Side-chain changes in a minibinder for a Pristionchus Kunitz protein

The target is a BPTI/Kunitz inhibitor domain-containing protein from Pristionchus.

Target sequence: MLPSLCFLFLLACSVHAGEECGSKKIMYFFDNSRMTCFPIETVQCSPEAKERFTTQRDCQARSIPMDYNTCAANSPAVKRPNGESHCFREGMPLDNESNRCPAGSVCNVGMNVGMCCDKKIQDEYYEEAKATCSDGKKSITSTENEFNQPLVGKKCSHNFCPSGSACKEGKYLAWCCK

Starting binder: GVYGYMHRLFSRYKFVFMLIDEDTFEEAREEMMKEFQEYLEEEGFDEITEEEREDYEELFDEFLEKYIENIKEEKKER

Predicted starting complex, target first:
């Protein structure tokens, strides 16, 4: 039975060569509210899988606007009395008294121009980004890059932590400890 | 354009530099530069001269160096 044998062979090759439908794997989704891509457990061949990415790199490259510059957690920029929020690193040629960030805010510098951001939000977000674990445990690193980068998600309910690790959830971010 | 691609790389890598420690900054910088060089070879090789490519690489490296200095200072303050 040639057609049936070819079908079975192709089905077996699919199982060995690629992702099996129904299996679960970590993919990345774009979160508009945070303007950031986060890991989430995803059922393969599902409608959700079609809109998600296998790497954070691809997700962010395709989802974040080219010229987008945001404060931590996509929080609102802090405006000076003149309504402007653009800034430069202290000591740069364009930095001057008229474009300094207001008290309680800091300049979140991008490629060449920054944005004034609430200091408390910046500090809280950066502290969570350290992915600190307690009791001598270590944070899980992402396998996506050639260098060590903590695996960081949005929520523990997204089930992105590997087996054998525990998910820790802060105010803005979540990470894995083992 | 090339400047637009630079902005995209910085936007994408901002999250990366926030997450990694200073011991890893050099490796991340090298990967970012490599990715930019690959872009210039794929998109700009027939559209830009070798001299222009070298100028873009130098400019990108200057932006990246200043950016990393800023991130180091921000992390030190925290």
């Amino acid at each position: 039975m040639l057609p049936s044998l070819c079908f079975l062979f192709l089905l077996a090759c699919s199982v060995h060569a690629g992702e099996e439908c129904g299996s679960k794997k970590i993919m990345y989704f774009f979160d508009n509210s945070r303007m950031t891509c986060f890991p989430i457990e995803t059922v393969q061949c599902s409608p959700e899988a079609k809109e998600r990415f296998t790497t954070q790199r691809d997700c962010q490259a395709r989802s974040i606007p080219m010229d987008y510059n945001t404060c931590a957690a996509n929080s609102p920029a802090v405006k000076r009395p003149n309504g402007e929020s653009h800034c430069f690193r202290e000591g740069m040629p364009l930095d001057n008294e008229s474009n300094r960030c207001p008290a309680g805010s800091v300049c979140n510098v991008g490629m060449n121009v920054g944005m004034c951001c609430d200091k408390k939000i910046q500090d809280e977000y950066y502290e969570e980004a350290k992915a600190t674990c307690s009791d001598g445990k270590k944070s899980i690193t992402s396998t996506e890059n050639e260098f060590n980068q903590p695996l960081v998600g949005k929520k523990c309910s997204h089930n992105f932590c590997p087996s054998g690790s525990a998910c820790k959830e802060g105010k803005y971010l979540a990470w894995c400890c083992k | 354009g090339v400047y637009g691609y630079m902005h995209r790389l910085f936007s994408r890598y901002k999250f990366v530099f926030m997450l990694i420690d200073e011991d890893t900054f050099e490796e991340a910088r090298e990967e970012m530069m490599k990715e930019f060089q690959e872009y210039l070879e794929e998109e700009g090789f027939d559209e830009i001269t070798e001299e222009e490519r070298e100028d873009y690489e130098e400019l990108f490296d200057e932006f990246l160096e200043k950016y990393i200095e800023n991130i180091k200072e921000e992390k030190k303050e925290r």

All structures and outcomes here are computer predictions, with nothing measured at the bench.

1. Problem: How does F10L/E35V/E73F compare with the starting design? Solution: It ranks worse and cannot be placed reliably on the target. Binder Phe10 in helix 1 originally rests against target Met111, and Glu35 in helix 2 forms a salt bridge with target Arg57, while Glu73 has no steady partner. Valine cannot make that bridge, one possible cause among the three changes.

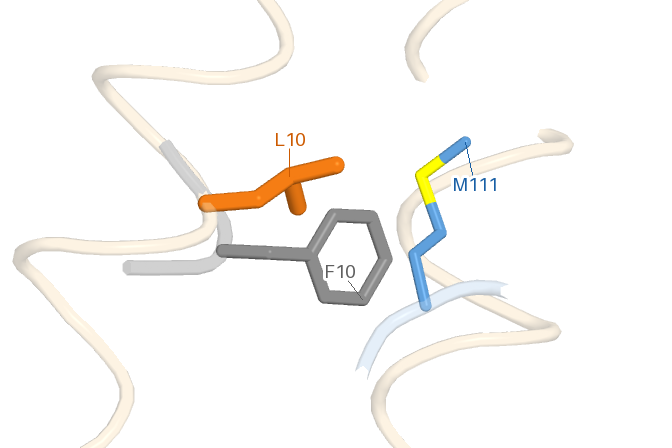
F10L beside target Met111, with the old side chain gray, the new one orange and the target blue. These views use one predicted model apiece and draw its polar contacts as dashes; the text counts only contacts that most of the models share.

2. Problem: What does K14R/E74Q/R78M do? Solution: The modelled interface improves, and all three changes are kept. Binder Arg14, like the lysine before it, hydrogen-bonds to target Asn69 and Asn108, while Gln74 makes only glancing contacts. At the binder's tail, Met78 gives up a salt bridge to target Asp123 but still lies against Tyr126. These contacts do not single out a cause.

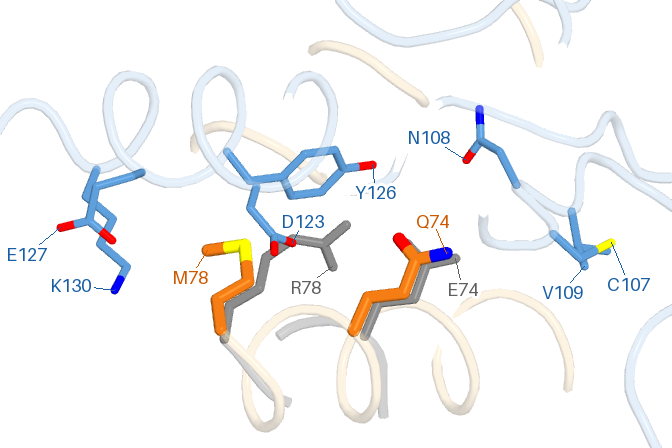
R78M and E74Q near target Asn108, Asp123 and Tyr126.

3. Problem: How does F10M/K66P fare against the best design so far? Solution: It ranks better and takes over. Binder Met10 retains the contact with target Met111. In helix 3, Pro66 settles against target Arg89, which lysine only grazed, perhaps because a like charge is gone. Binder Asn70 and Gln74 gain hydrogen bonds to the target's Val109 backbone and Asn108, respectively, although Arg14 loses its bond to target Asn69.

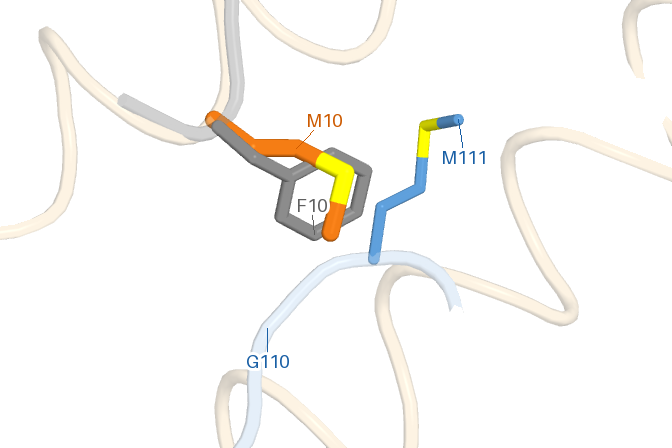
F10M beside target Gly110 and Met111.

4. Problem: What happens with R12M alone? Solution: Predicted binding is far weaker, and the binder's position becomes uncertain. Its Arg12, in helix 1, lies against target Gln60 and Ala61, close to the positive Arg57. Removing that apparent repulsion brings no benefit, which suggests that arginine's reach or polar tip matters more.

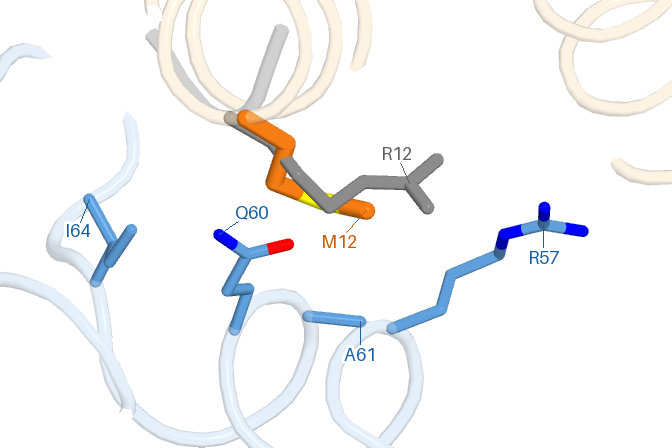
R12M among target Arg57, Gln60, Ala61 and Ile64.

5. Problem: What is the effect of F63L/Y67L in helix 3? Solution: The rank is about the same, and neither change is adopted. Binder Leu63 keeps target Met111 but loses Asn112. Tyr67 sits against target Gly110, whereas Leu67 just brushes Val109. The aromatic rings therefore seem dispensable here.

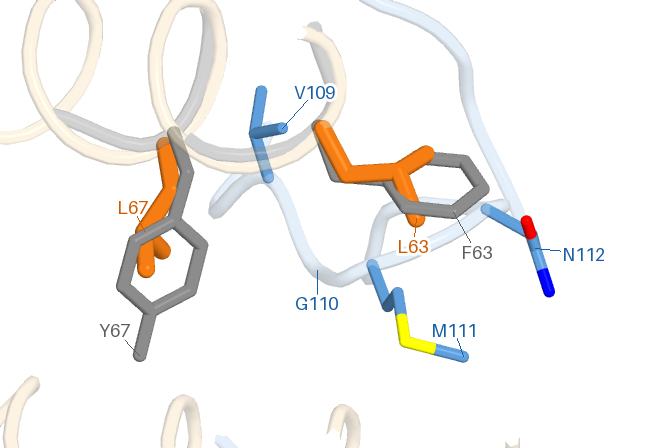
F63L and Y67L beside target Val109, Gly110, Met111 and Asn112.

6. Problem: How does R8K/A28G compare? Solution: The modelled interface deteriorates sharply. Binder Arg8 hydrogen-bonds to the backbone of target Ala61 and Ile64 and leans on Met66. Lysine keeps the charge but loses both bonds, leaving only faint contacts. In helix 2, Gly28 loses alanine's contact with target Phe147 and may also loosen the helix, so either change could be responsible.

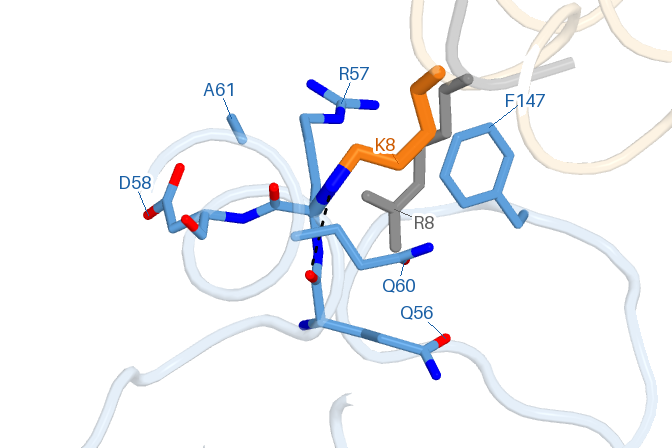
R8K near target Arg57, Gln60 and Ala61, with the old binder overlaid on the new pose.

7. Problem: What comes of R12K/Y13F/I20Y? Solution: This mutant is far inferior by the score, with no dependable binding position. Before the changes, binder Tyr13 and the loop residue Ile20 both touch target Phe147, and Ile20 also meets Gln149. A bulky tyrosine may crowd that loop, but losing Arg12, already costly in mutant 4, could be enough.

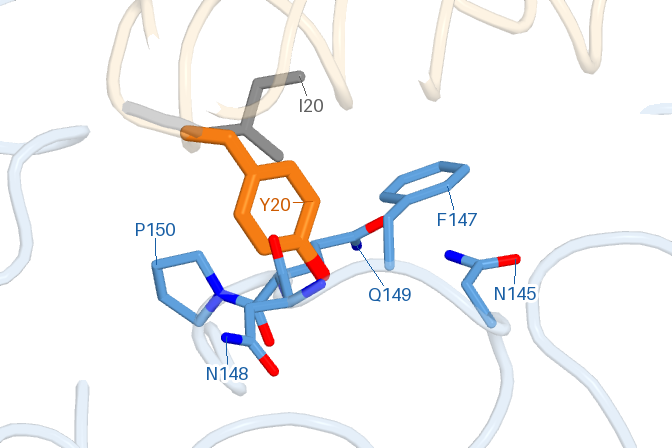
I20Y near target Phe147, Gln149 and Pro150, overlaid on the earlier design's pose.

8. Problem: Where does E27M/A28M/N70M rank? Solution: It ranks much worse, and its placement is unresolved. Binder Glu27 and Ala28 normally rest on target Phe147, while Asn70 hydrogen-bonds to the backbone of target Cys107 and Val109. Methionine cannot replace those amide bonds and may be too large at position 28, though neither effect is isolated.

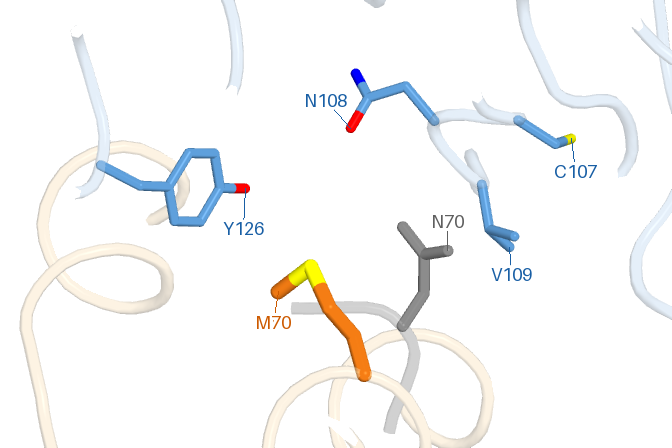
N70M near target Cys107, Asn108 and Val109, overlaid on the earlier design's pose.

9. Problem: What follows from H7K/F15H/Q74I? Solution: Predicted binding is much weaker, with no trustworthy model of the complex. Binder His7 had bonded to the backbone of target Met66, Phe15 had touched target Thr36 and Leu173, and Gln74 had bonded to target Asn108 and Gln122. Isoleucine removes that last pair of bonds and histidine makes position 15 more polar, so either may contribute.

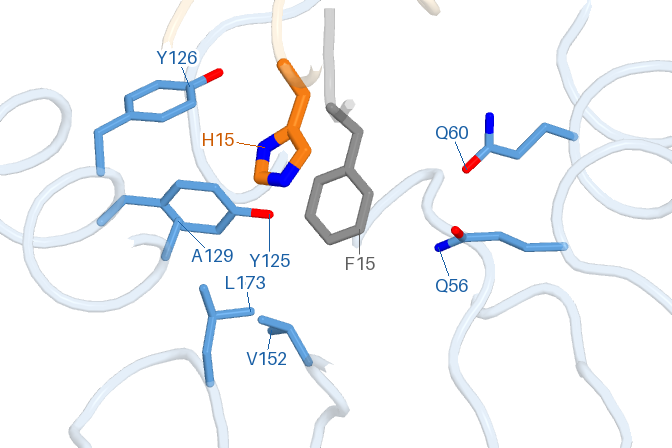
F15H among target Gln60, Tyr125, Tyr126 and Leu173.

10. Problem: How does R8Y/E31Q perform? Solution: It ranks far worse and finds no clear seat on the target. Tyrosine probably cannot reproduce the two backbone hydrogen bonds of binder Arg8. Binder Glu31 lies on target Phe147 near the negative Glu146, and any relief from neutralizing it fails to compensate.

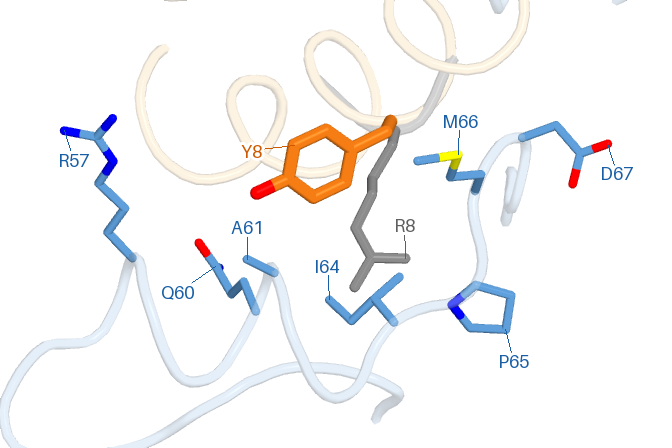
R8Y beside target Ala61, Ile64 and Met66.

11. Problem: What does the charge reversal K75E do in helix 3? Solution: The modelled interface deteriorates greatly. Binder Lys75 touches target Tyr126, whereas glutamate has no lasting contact. Binder Arg14 also loses its bonds to target Asn108 and Val109, and Phe63 leaves target Met111. Such scattered losses suggest a shift of the whole binder.

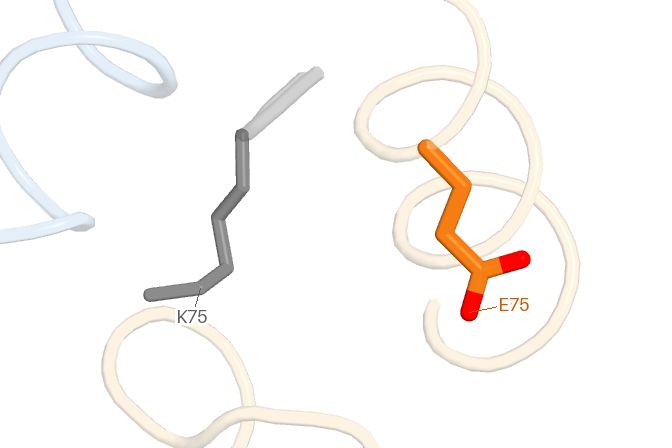
K75E, with the old binder overlaid on the new pose and no target residue near enough to draw.

12. Problem: And I71V, in the same helix? Solution: The rank is essentially unchanged, so the binder keeps Ile71. Both side chains only skim target Tyr126, which may be why one methyl group matters little.

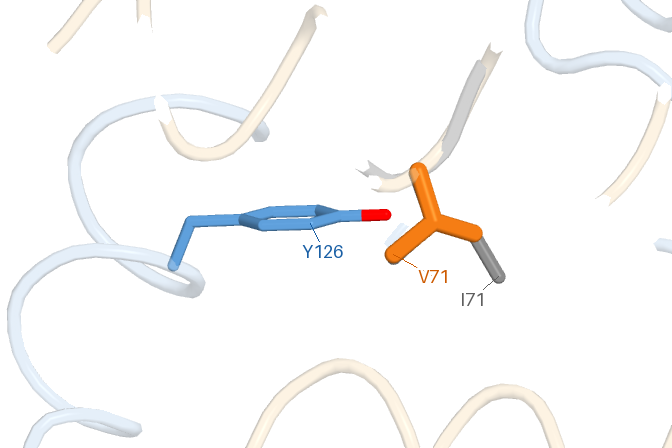
I71V beside target Tyr126.

13. Problem: How does F15Y/L19F/E35A turn out? Solution: By the score it is far inferior, and its pose is unreliable. Binder Leu19 fits among target Ala129, Gln149, Pro150 and Val152, where a ring may be too bulky. Tyr15 adds a hydroxyl to a ring that touched target Thr36 and Leu173, and Ala35 removes the salt bridge to target Arg57. Their effects cannot be separated.

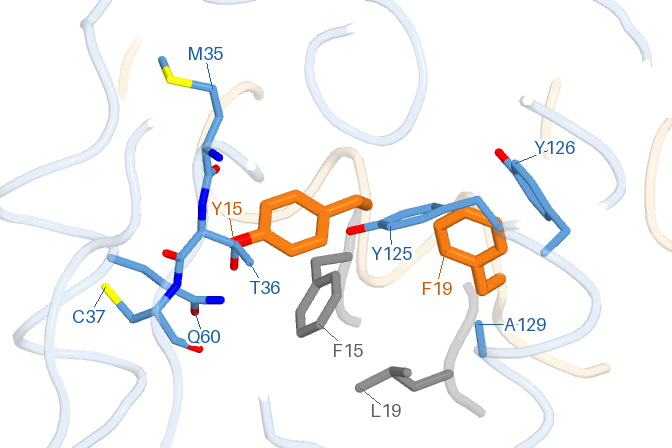
F15Y and L19F near target Thr36, Tyr125, Tyr126 and Ala129, overlaid on the earlier design's pose.

14. Problem: What about F15M by itself? Solution: Predicted binding is stronger, making this the best design so far. Binder residue 15 moves from target Thr36 and Leu173 to Tyr125, Tyr126 and Ala129, where a flexible nonpolar chain plausibly fits better than a ring. Binder Leu19 gains target Lys130, Glu69 meets target Arg89, and Glu73 forms a salt bridge with that arginine. Meanwhile, binder Arg12 leaves target Gln60 and Ala61, and Met18 leaves target Tyr125.

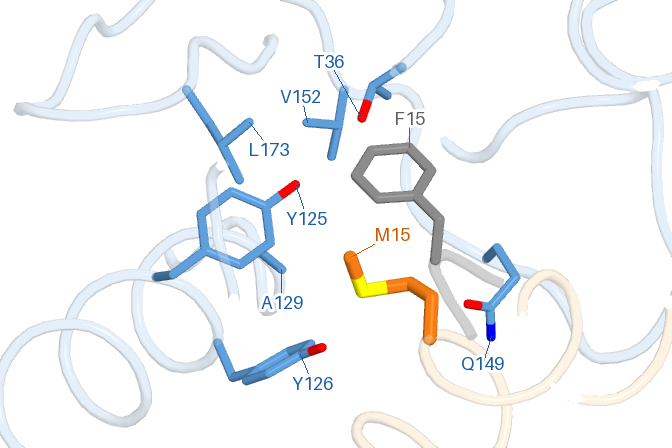
F15M among target Thr36, Tyr125, Tyr126, Ala129 and Leu173.

15. Problem: What results from R8Q/F45A/L59I? Solution: The mutant ranks far worse. Binder Gln8 preserves the backbone bonds to target Ala61 and Ile64 but loses contact with Met66. Binder Ile59 reaches target Met111 as Phe63 loses it. Loop position 45 has no steady target contact either way, so alanine might instead disturb the binder's fold. The contacts leave the size of the drop unexplained.

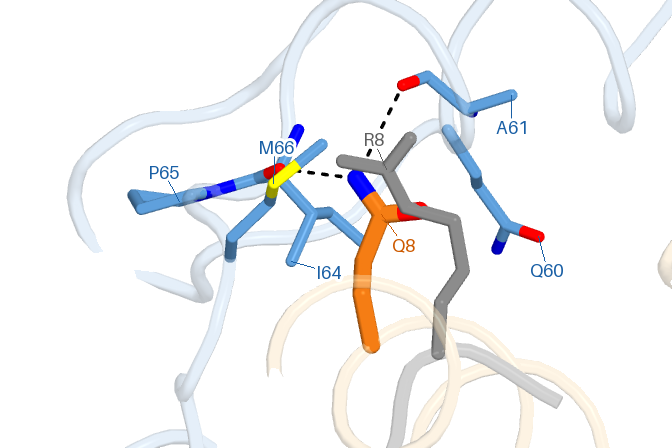
R8Q beside target Ala61, Ile64 and Met66.

The best design overall is mutant 14, which carries F10M/K14R/F15M/K66P/E74Q/R78M. It ranks far better than the start, and its interface is predicted with confidence.

Final binder: GVYGYMHRLMSRYRMVFMLIDEDTFEEAREEMMKEFQEYLEEEGFDEITEEEREDYEELFDEFLEPYIENIKEQKKEM

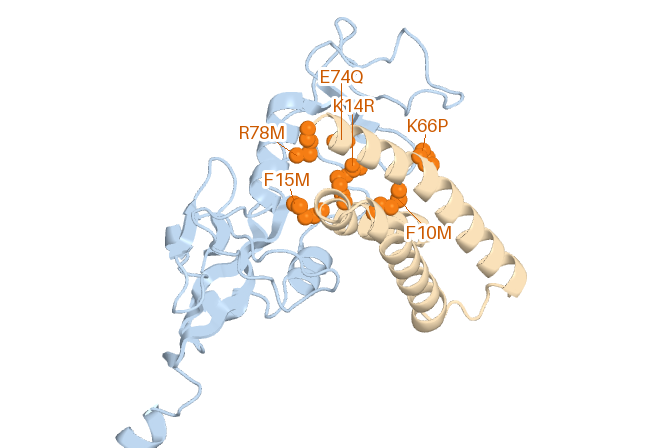
The final complex, with the target pale blue, the binder pale orange and side chains that differ from the start as orange spheres.

The predictions favor nonpolar cover for target Met111, supplied by binder Met6, Met10 and Phe63, and a flexible Met15 against target Tyr125, Tyr126 and Ala129, with Leu19 alongside. Target Phe147 is met by binder Val16, Thr24, Glu27, Ala28 and Glu31. Polar side chains supply the anchors: binder Arg8 bonds to the backbone of target Ala61 and Ile64, while Arg14, Asn70 and Gln74 bond to the target's Cys107–Val109 strand. Binder Glu35 and Glu73 pair with target Arg57 and Arg89.

Single changes argue for keeping binder Arg12, despite its positive neighbor, and against glutamate at position 75. On the weaker evidence of combined changes, the predictions also disfavor replacing Arg8, Ala28 or Glu35, putting rings at positions 19 and 20, and making Asn70 or Gln74 nonpolar. Smaller nonpolar side chains appear tolerated at binder positions 63, 67 and 71.